The target is the Cd(II)/Pb(II)-responsive transcriptional regulator from Pseudomonadota.

Target sequence: MKIGELAAATSCPVETIRYYEREGLLPEPARSSANYRLYARAHAQRLRFIRHCRALDMTLDEIRTLLDHHDRPRQPCNAVNELIDDHLAHVEARLAQLQALREALVTLRSRCNGESDASHCGILQELSQPLPDRTPTVPDARSHVPGAHRSG

Starting minibinder sequence: GPTSRDLDELMREIRAGLLEALREVARREGRREAEFAMERAFAELGRIAQRRGFSDELAMDALDRMLDIWEEAMR

Modelled complex:
């Protein structure tokens, strides 16, 4: 099947398929006599596996490890279990960071009860001042996506 | 229709901003978050290419150029 057909069959953008191919997660497809890429059913199955792992917030390196064990089923599963345990610990650490961020924002929001304009907003004034020892540290957010402002 | 010159212009407009933004995400949040950010950037490029009517060949060239930016960002 062509890349557009693979994309439709897996609900995966063509862009993402090419990304995974170039990162080595998908094997290089055969070429037709017209020199376009021909993907097999095995590519679709592998792509669905990769997409499932990405939905669990796994990195491409973690997915490579899982695919290596998937490709060599005689290997012991303990490495897979350890990878999942390490990933779970990462997810739990991110959850704790988001909980701390939530608590910091709730506290910051409580500092302003007014309907003032931006020049008199207690929240903006607090963010503009040096941090006191008792001001919560705002953790980095997972969802920061660069570049959005350029599309105006 | 759109030509390779149109693609050159688009890539010129976004390259420096994308490179800086990916490096910043990687530095502040780590490579895991930079990978997800890049996937979102790919999806946006796909929407732009479709809206502008880029041929499949130009869209693939755009993807390859974005992957080059990604590799540069992660050096």
């Amino acid at each position: 099947m062509k890349i557009g057909e693979l994309a439709a069959a897996t609900s995966c953008p063509v862009e993402t398929i090419r990304y995974y191919e170039r990162e080595g997660l998908l094997p290089e497809p055969a070429r037709s006599s017209a020199n376009y890429r021909l993907y097999a059913r095995a590519h679709a199955q592998r792509l669905r596996f990769i997409r499932h792992c990405r939905a669990l917030d796994m990195t491409l390196d973690e997915i490579r490890t899982l695919l290596d064990h998937h490709d060599r089923p005689r290997q012991p599963c303990n490495a897979v279990n350890e990878l999942i345990d390490d990933h779970l610990a990462h997810v739990e650490a991110r959850l704790a960071q988001l909980q701390a961020l939530r608590e910091a924002l709730v506290t910051l929001r409580s500092r302003c009860n007014g309907e003032s304009d931006a020049s008199h907003c207690g929240i903006l004034q607090e963010l503009s001042q040096p941090l006191p020892d008792r001001t919560p540290t705002v953790p980095d957010a997972r969802s920061h996506v660069p570049g959005a402002h350029r599309s105006g | 229709g759109p030509t390779s010159r149109d693609l050159d212009e688009l890539m010129r407009e976004i390259r420096a901003g994308l490179l800086e933004a990916l490096r910043e995400v990687a530095r502040r949040e780590g490579r895991r978050e930079a990978e997800f950010a890049m996937e979102r950037a790919f999806a946006e490029l796909g929407r732009i290419a479709q809206r502008r009517g880029f041929s499949d060949e130009l869209a693939m060239d755009a993807l390859d150029r974005m992957l080059d930016i990604w590799e540069e960002a992660m050096r």

All structures and binding outcomes here come from prediction, and none has been measured.

## Trial 1: L67->E

Does the binder mutation L67->E improve predicted binding over the starting design, our first parent sequence?

Result: No, it is a predicted regression. On binder helix 3, L67 rests against the target's Y19 and R22. With glutamate there, the binder cannot be placed reliably. Although an acid might pair with R22, losing the nonpolar cover over Y19 probably costs more.

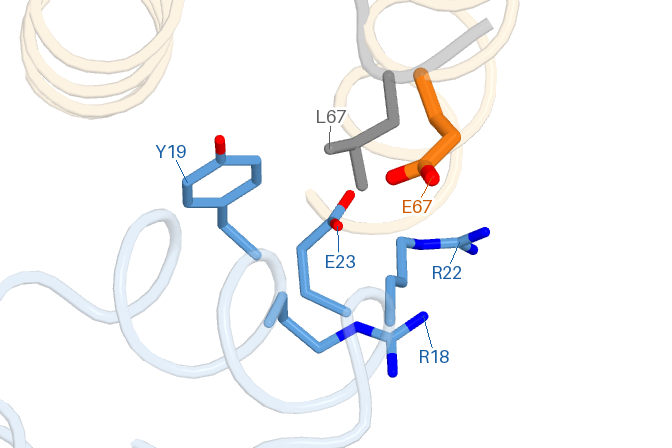
L67->E near target R18, Y19, R22 and E23, with the old side chain gray, the new one orange and target residues blue. The close-ups each come from a single predicted structure, whose polar contacts are dashed; the text goes by what most predictions agree on, which may be fewer bonds.

## Trial 2: F42->L

What would you expect F42->L to do to binding strength, if anything?

Result: Probably strengthen it, and by a large predicted margin. On binder helix 2, F42 lies against target E15 and Y19, whereas leucine keeps only Y19. Elsewhere, binder M38, E33 and F36 gain contacts with target Y19, P146 and R150, respectively, while binder D64 loses its salt bridge to target R22. The smaller side chain may let the helix settle more comfortably. This variant becomes the parent sequence.

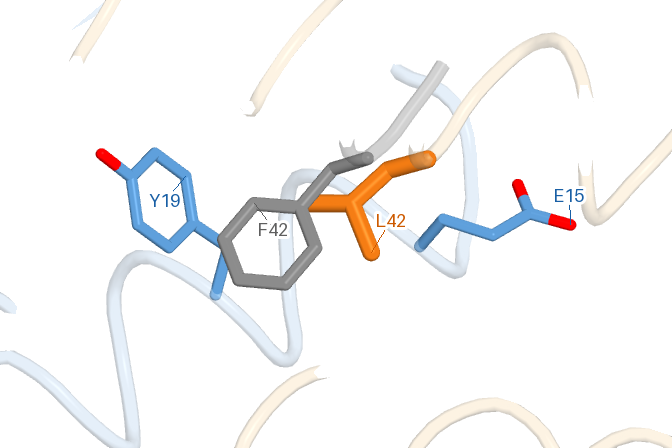
F42->L beside target E15 and Y19.

## Trial 3: E35->T

Can the E35->T variant out-bind the parent sequence?

Result: No, it is predicted to fall far short. E35, on binder helix 2, forms a salt bridge with target R54, fits against T59 and L60, and hydrogen-bonds to the L60 backbone. Threonine retains only the packing against L60, presumably because it lacks glutamate's reach and charge. The contacts with target P146 and R150 also disappear, though binder D64 regains its bridge to target R22.

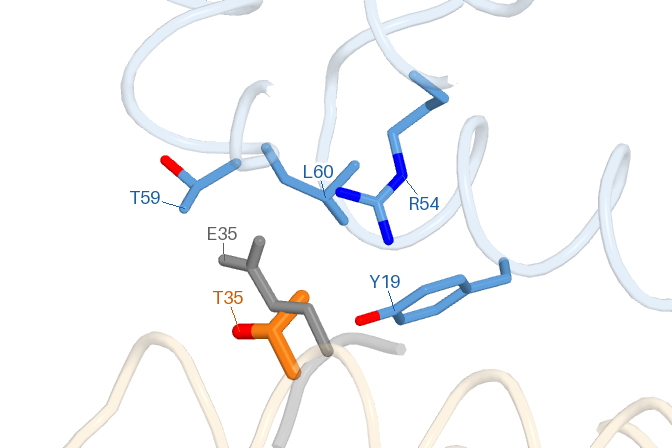
E35->T among target Y19, R54, T59 and L60.

## Trial 4: E35->L

Is E35->L, at the same position, an improvement in binding?

Result: No, the prediction is a large regression. Leucine offers more nonpolar surface than threonine, but its side chain can neither pair with target R54 nor hydrogen-bond to the backbone of target L60. No dependable binding arrangement emerges, which suggests that packing cannot replace those polar links.

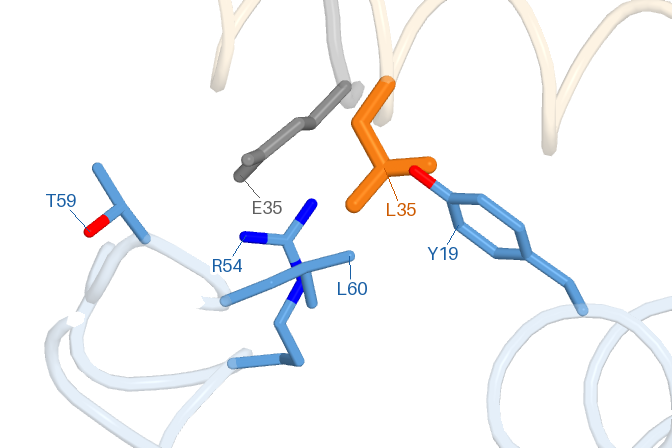
E35->L laid onto the parent's pose, near target Y19, R54, T59 and L60.

## Trial 5: M60->K and D64->E

How, if at all, should M60->K and D64->E together change binding?

Result: They are expected to weaken it greatly. On binder helix 3, M60 leans on target R18, while lysine finds no lasting partner, perhaps because the positive charges repel. E64 keeps the salt bridge that D64 makes with R18 and adds a bridge and a backbone hydrogen bond to target R22. Contacts with target P146 and R150 are lost. Lysine looks the likelier culprit, but neither mutation is tested alone.

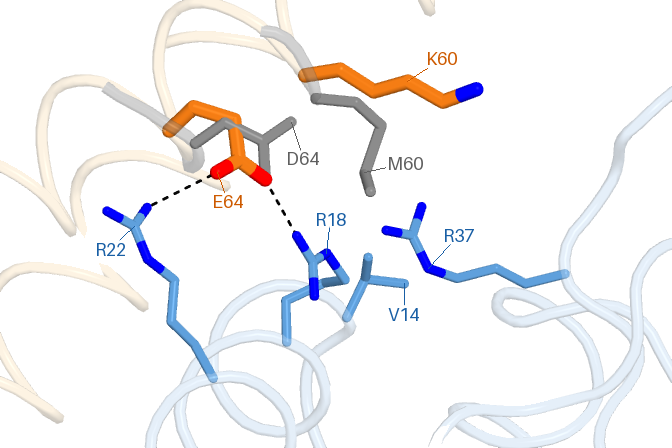
M60->K and D64->E with target V14, R18, R22 and R37.

## Trial 6: L67->T and W70->F

Can a variant carrying L67->T and W70->F bind more tightly than the parent sequence?

Result: No, its computed binding falls well short. On binder helix 3, threonine still meets target Y19 and R22, though it has less nonpolar surface than leucine. Binder W70 presses on Y19 and hydrogen-bonds to target E23, whereas phenylalanine only grazes Y19 and has no donor for that bond. Binder F36 also loses target R150. Thinner coverage of Y19 is a plausible cause, to which either mutation could contribute.

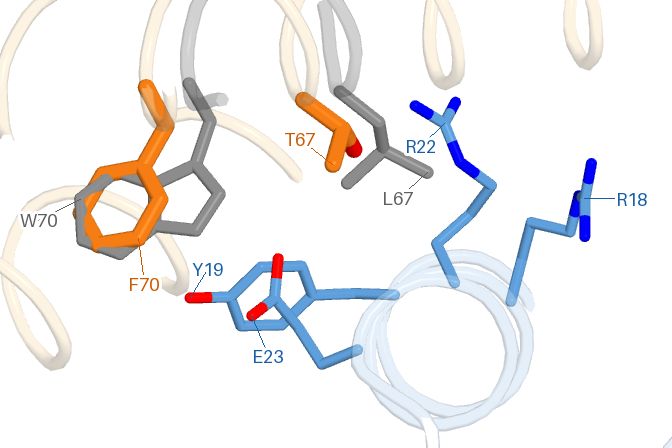
L67->T and W70->F beside target R18, Y19, R22 and E23.

## Trial 7: G46->A and A59->F

Do G46->A and A59->F together improve binding to the target?

Result: Yes, this is a predicted improvement. Position 46 on binder helix 2 only brushes target E15, before and after. On helix 3, A59 has no consistent contact, but phenylalanine reaches target V14. Binder E35 gains a backbone hydrogen bond to target Y19, while the contacts with target P146 and R150 go, so those appear dispensable. The benefit could come from the new hydrophobic contact, alanine's greater preference for helices, or both. Both mutations join the parent sequence.

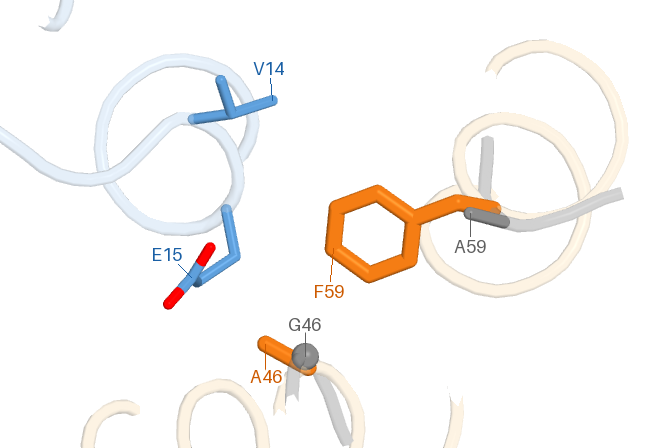
G46->A and A59->F near target V14 and E15.

## Trial 8: R32->T and D68->Y

What effect, if any, would you expect from R32->T with D68->Y?

Result: Much weaker binding is predicted. R32, on binder helix 2, forms a salt bridge with target E62, lies along T59 and H90, and hydrogen-bonds to H90 and the D57 backbone. D68, on binder helix 3, pairs with target R22. The variant has no trustworthy modelled placement. Removing charged partners from both helices may explain this, though their shares cannot be separated.

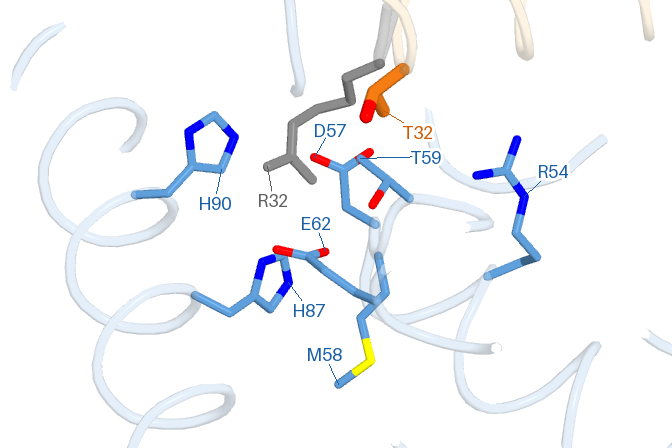
R32->T laid onto the parent's pose, with target residues including D57, T59, E62 and H90.

## Trial 9: E35->T

Can E35->T out-bind a parent sequence that now includes A46 and F59?

Result: No, it falls short in the prediction. This time binder T35 hydrogen-bonds to target R54 and keeps the backbone hydrogen bond to Y19 and the packing against L60. It still gives up glutamate's salt bridge, its contact with target T59 and its bond to the L60 backbone. The remaining polar links may explain why the penalty is milder than in trial 3.

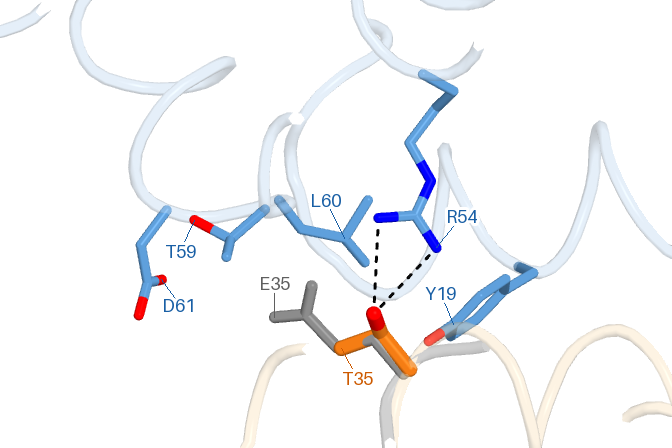
E35->T among target Y19, R54, T59, L60 and D61.

## Trial 10: L63->K

Does L63->K represent a gain in binding?

Result: No, it is a severe modelled regression. L63, on binder helix 3, nestles against target E15 and R18, and with lysine the complex becomes uncertain. Charged residues also have hydrocarbon stems, which leucine probably uses here. Lysine could attract E15, but would also bring a positive charge close to R18.

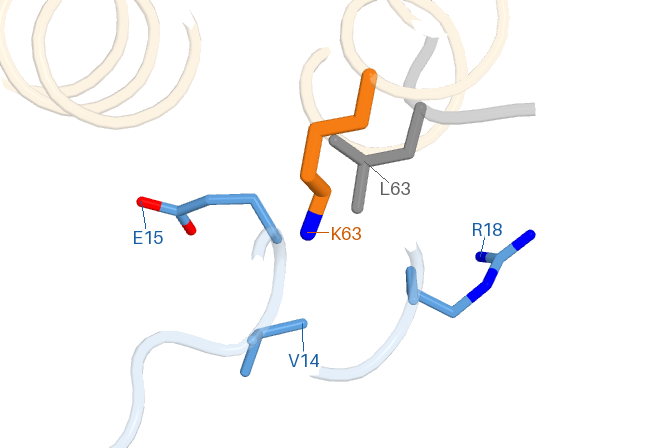
L63->K laid onto the parent's pose, beside target V14, E15 and R18.

## Trial 11: E71->D

What is E71->D likely to do to the strength of binding?

Result: Probably nothing, as predicted binding is about the same. Either acid at this position on binder helix 3 forms a salt bridge with target R22, so the shorter reach seems sufficient. Aspartate also sits near the like charge of target E23, with no evident net cost. The parent sequence keeps E71.

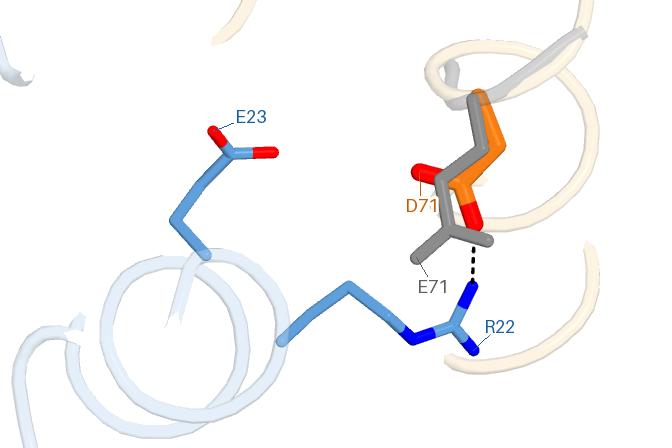
E71->D next to target R22 and E23.

## Trial 12: E29->R

Can E29->R beat the parent sequence at binding?

Result: No, the two roughly tie in the prediction. Position 29 lies on binder helix 1, where neither glutamate nor arginine holds a stable contact with the target. That is probably why even a charge reversal matters so little. E29 stays.

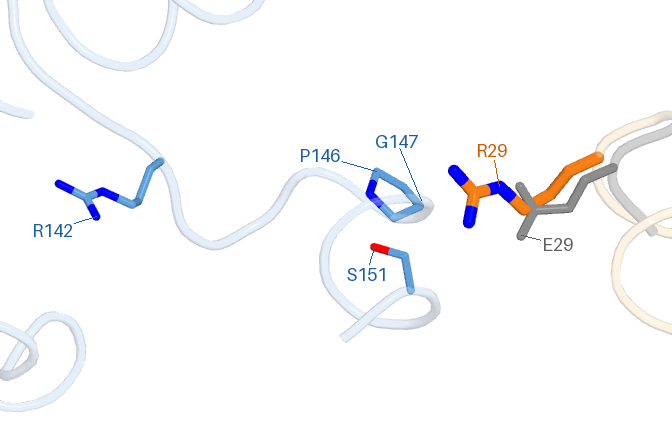
E29->R with target R142, P146, G147 and S151.

## Trial 13: R28->M

Does R28->M make for better binding?

Result: No, computed binding is neither better nor worse. This mutation replaces a charged side chain on binder helix 1 with a nonpolar one. Neither engages the target consistently, so there seems little to gain or lose. R28 is retained.

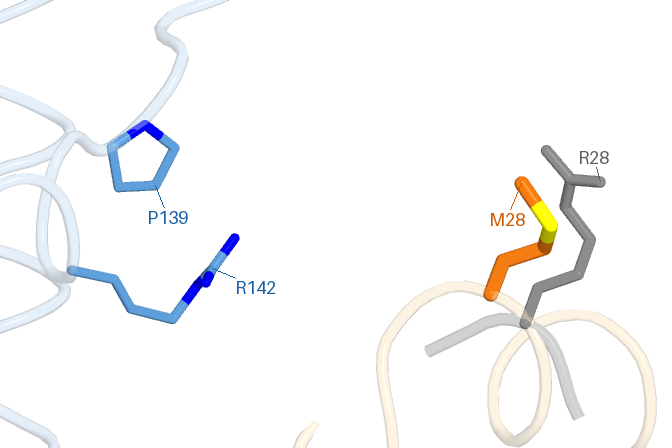
R28->M with target P139 and R142.

## Trial 14: F36->Q and D64->W

How would you expect binding to respond to F36->Q plus D64->W?

Result: It is predicted to weaken sharply. F36, on binder helix 2, sits against target R54 and D57. Binder D64 makes a salt bridge with target R18 and a backbone hydrogen bond to R22. The variant yields no convincing docked structure. The lost ring, the lost charge or tryptophan's bulk could each be responsible.

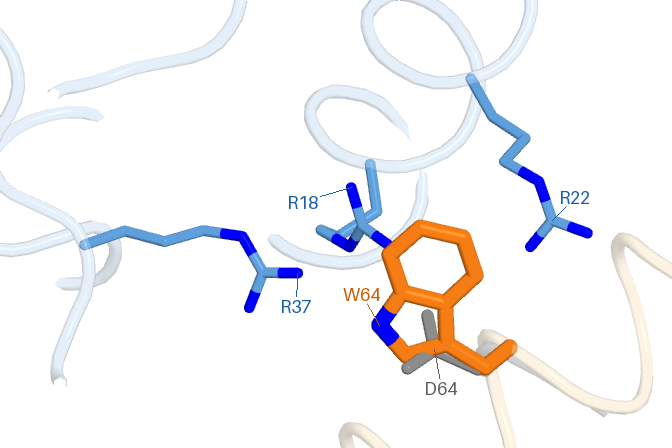
D64->W laid onto the parent's pose, near target R18, R22 and R37.

## Trial 15: F36->R

Can F36->R alone out-bind the parent sequence?

Result: No, it trails far behind in predicted binding. Arginine gives up phenylalanine's packing against target R54 and D57 and finds no steady replacement. The binder shifts, and its E35 and E39 lose hydrogen bonds to target Y19 and Y20, respectively. Loss of the aromatic surface, perhaps with repulsion from R54, seems to unsettle the neighboring contacts of helix 2.

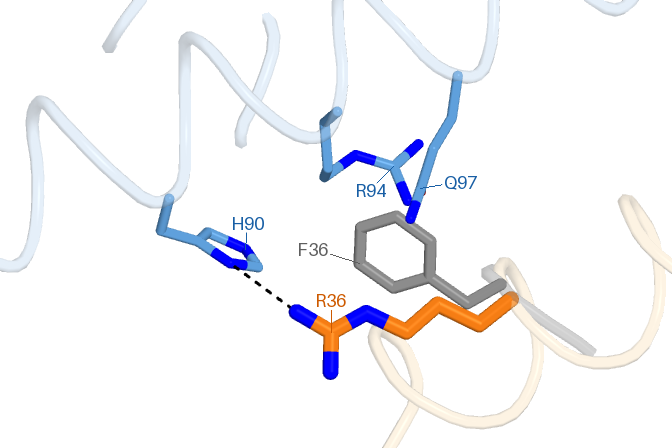
F36->R with the old binder laid onto the new pose, near target H90, R94 and Q97.

## Trial 16: E39->F

Is the E39->F variant an improvement in binding?

Result: No, a large regression is predicted. E39, on binder helix 2, touches target Y19, hydrogen-bonds to Y20 and forms a salt bridge with R54. With phenylalanine, the binder's position is unresolved. A ring might still meet Y19, but it cannot supply either polar link, which likely accounts for the loss.

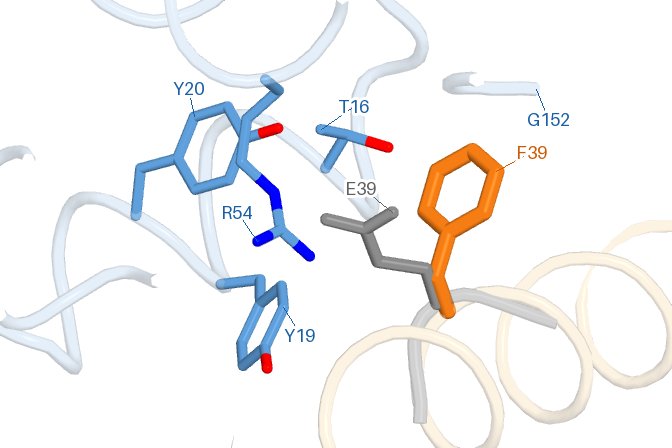
E39->F laid onto the parent's pose, with target residues including T16, Y19, Y20 and R54.

## Trial 17: F36->W

What, if anything, would you expect F36->W to do to binding?

Result: Probably strengthen it, according to the prediction. Tryptophan preserves the packing against target R54, reaches target H149, and hydrogen-bonds to target D57, where phenylalanine simply packs. Glutamine and arginine can also donate hydrogen bonds, so the advantage seems to lie in presenting a donor on a broad aromatic ring. W36 enters the parent sequence.

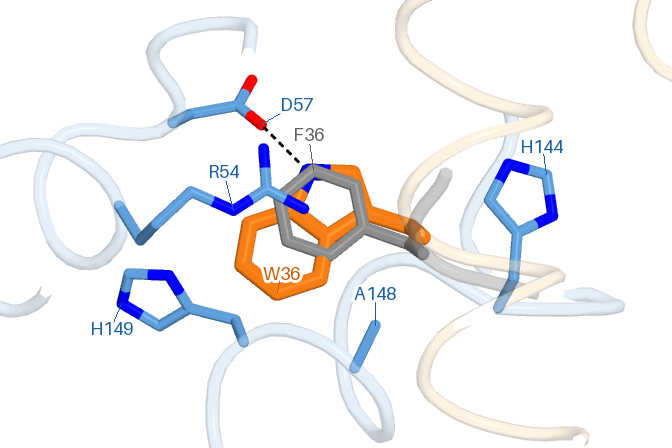
F36->W among target R54, D57, H144, A148 and H149.

## Trial 18: E33->Y

Can the E33->Y variant bind better than this parent sequence?

Result: No, its modelled binding falls short. In the current parent, E33 on binder helix 2 forms a salt bridge with target R94. Tyrosine only skims that arginine, and such a light touch apparently cannot make up for the lost charge pair. E33 is kept.

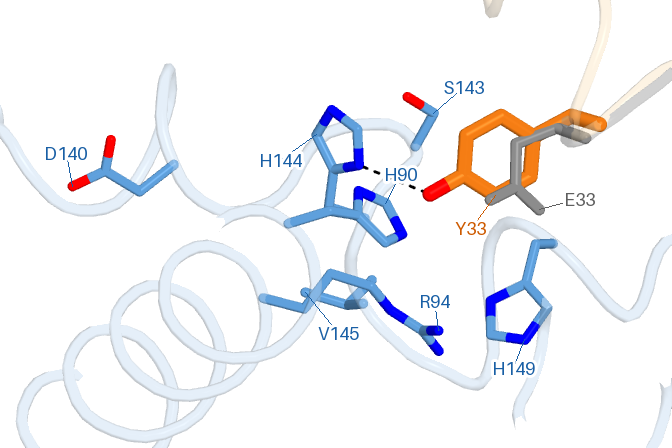
E33->Y with target residues including H90, R94, H144 and H149.

## What the target wants

The best design is the variant from trial 17, carrying F36->W, F42->L, G46->A and A59->F. It is predicted to bind far better than the start, with a confidently modelled interface.

Final sequence: GPTSRDLDELMREIRAGLLEALREVARREGRREAEWAMERALAELARIAQRRGFSDELFMDALDRMLDIWEEAMR

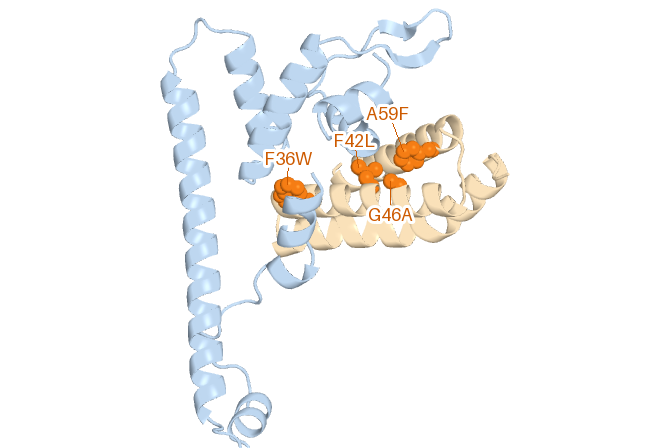
The final complex, with the target pale blue, the binder pale orange and the side chains that differ from the start as orange spheres.

On binder helix 2, the predictions favor glutamates at 35 and 39, which pair with target R54 and hydrogen-bond nearby, and tryptophan at 36 against target R54, D57 and H149. They prefer leucine to phenylalanine at binder position 42, beside target Y19, and glutamate to tyrosine at 33, facing target R94. Binder R32, paired with target E62, and binder A46 also look worth keeping, though both are tested only in double mutations.

On binder helix 3, the predictions favor hydrophobic side chains at 59, 60, 63, 67 and 70, covering target V14, E15, R18, Y19 and R22. The evidence is most direct for L63 and L67. Alongside them, binder acids at 64, 68 and 71 meet target R18 or R22, and either acid serves at 71.

The predictions argue against putting charges at the binder's packing positions 36, 63 and 67, or replacing its glutamates at 33, 35 and 39 with neutral side chains. The mutations tried at 28 and 29 on helix 1 make little difference to expected binding.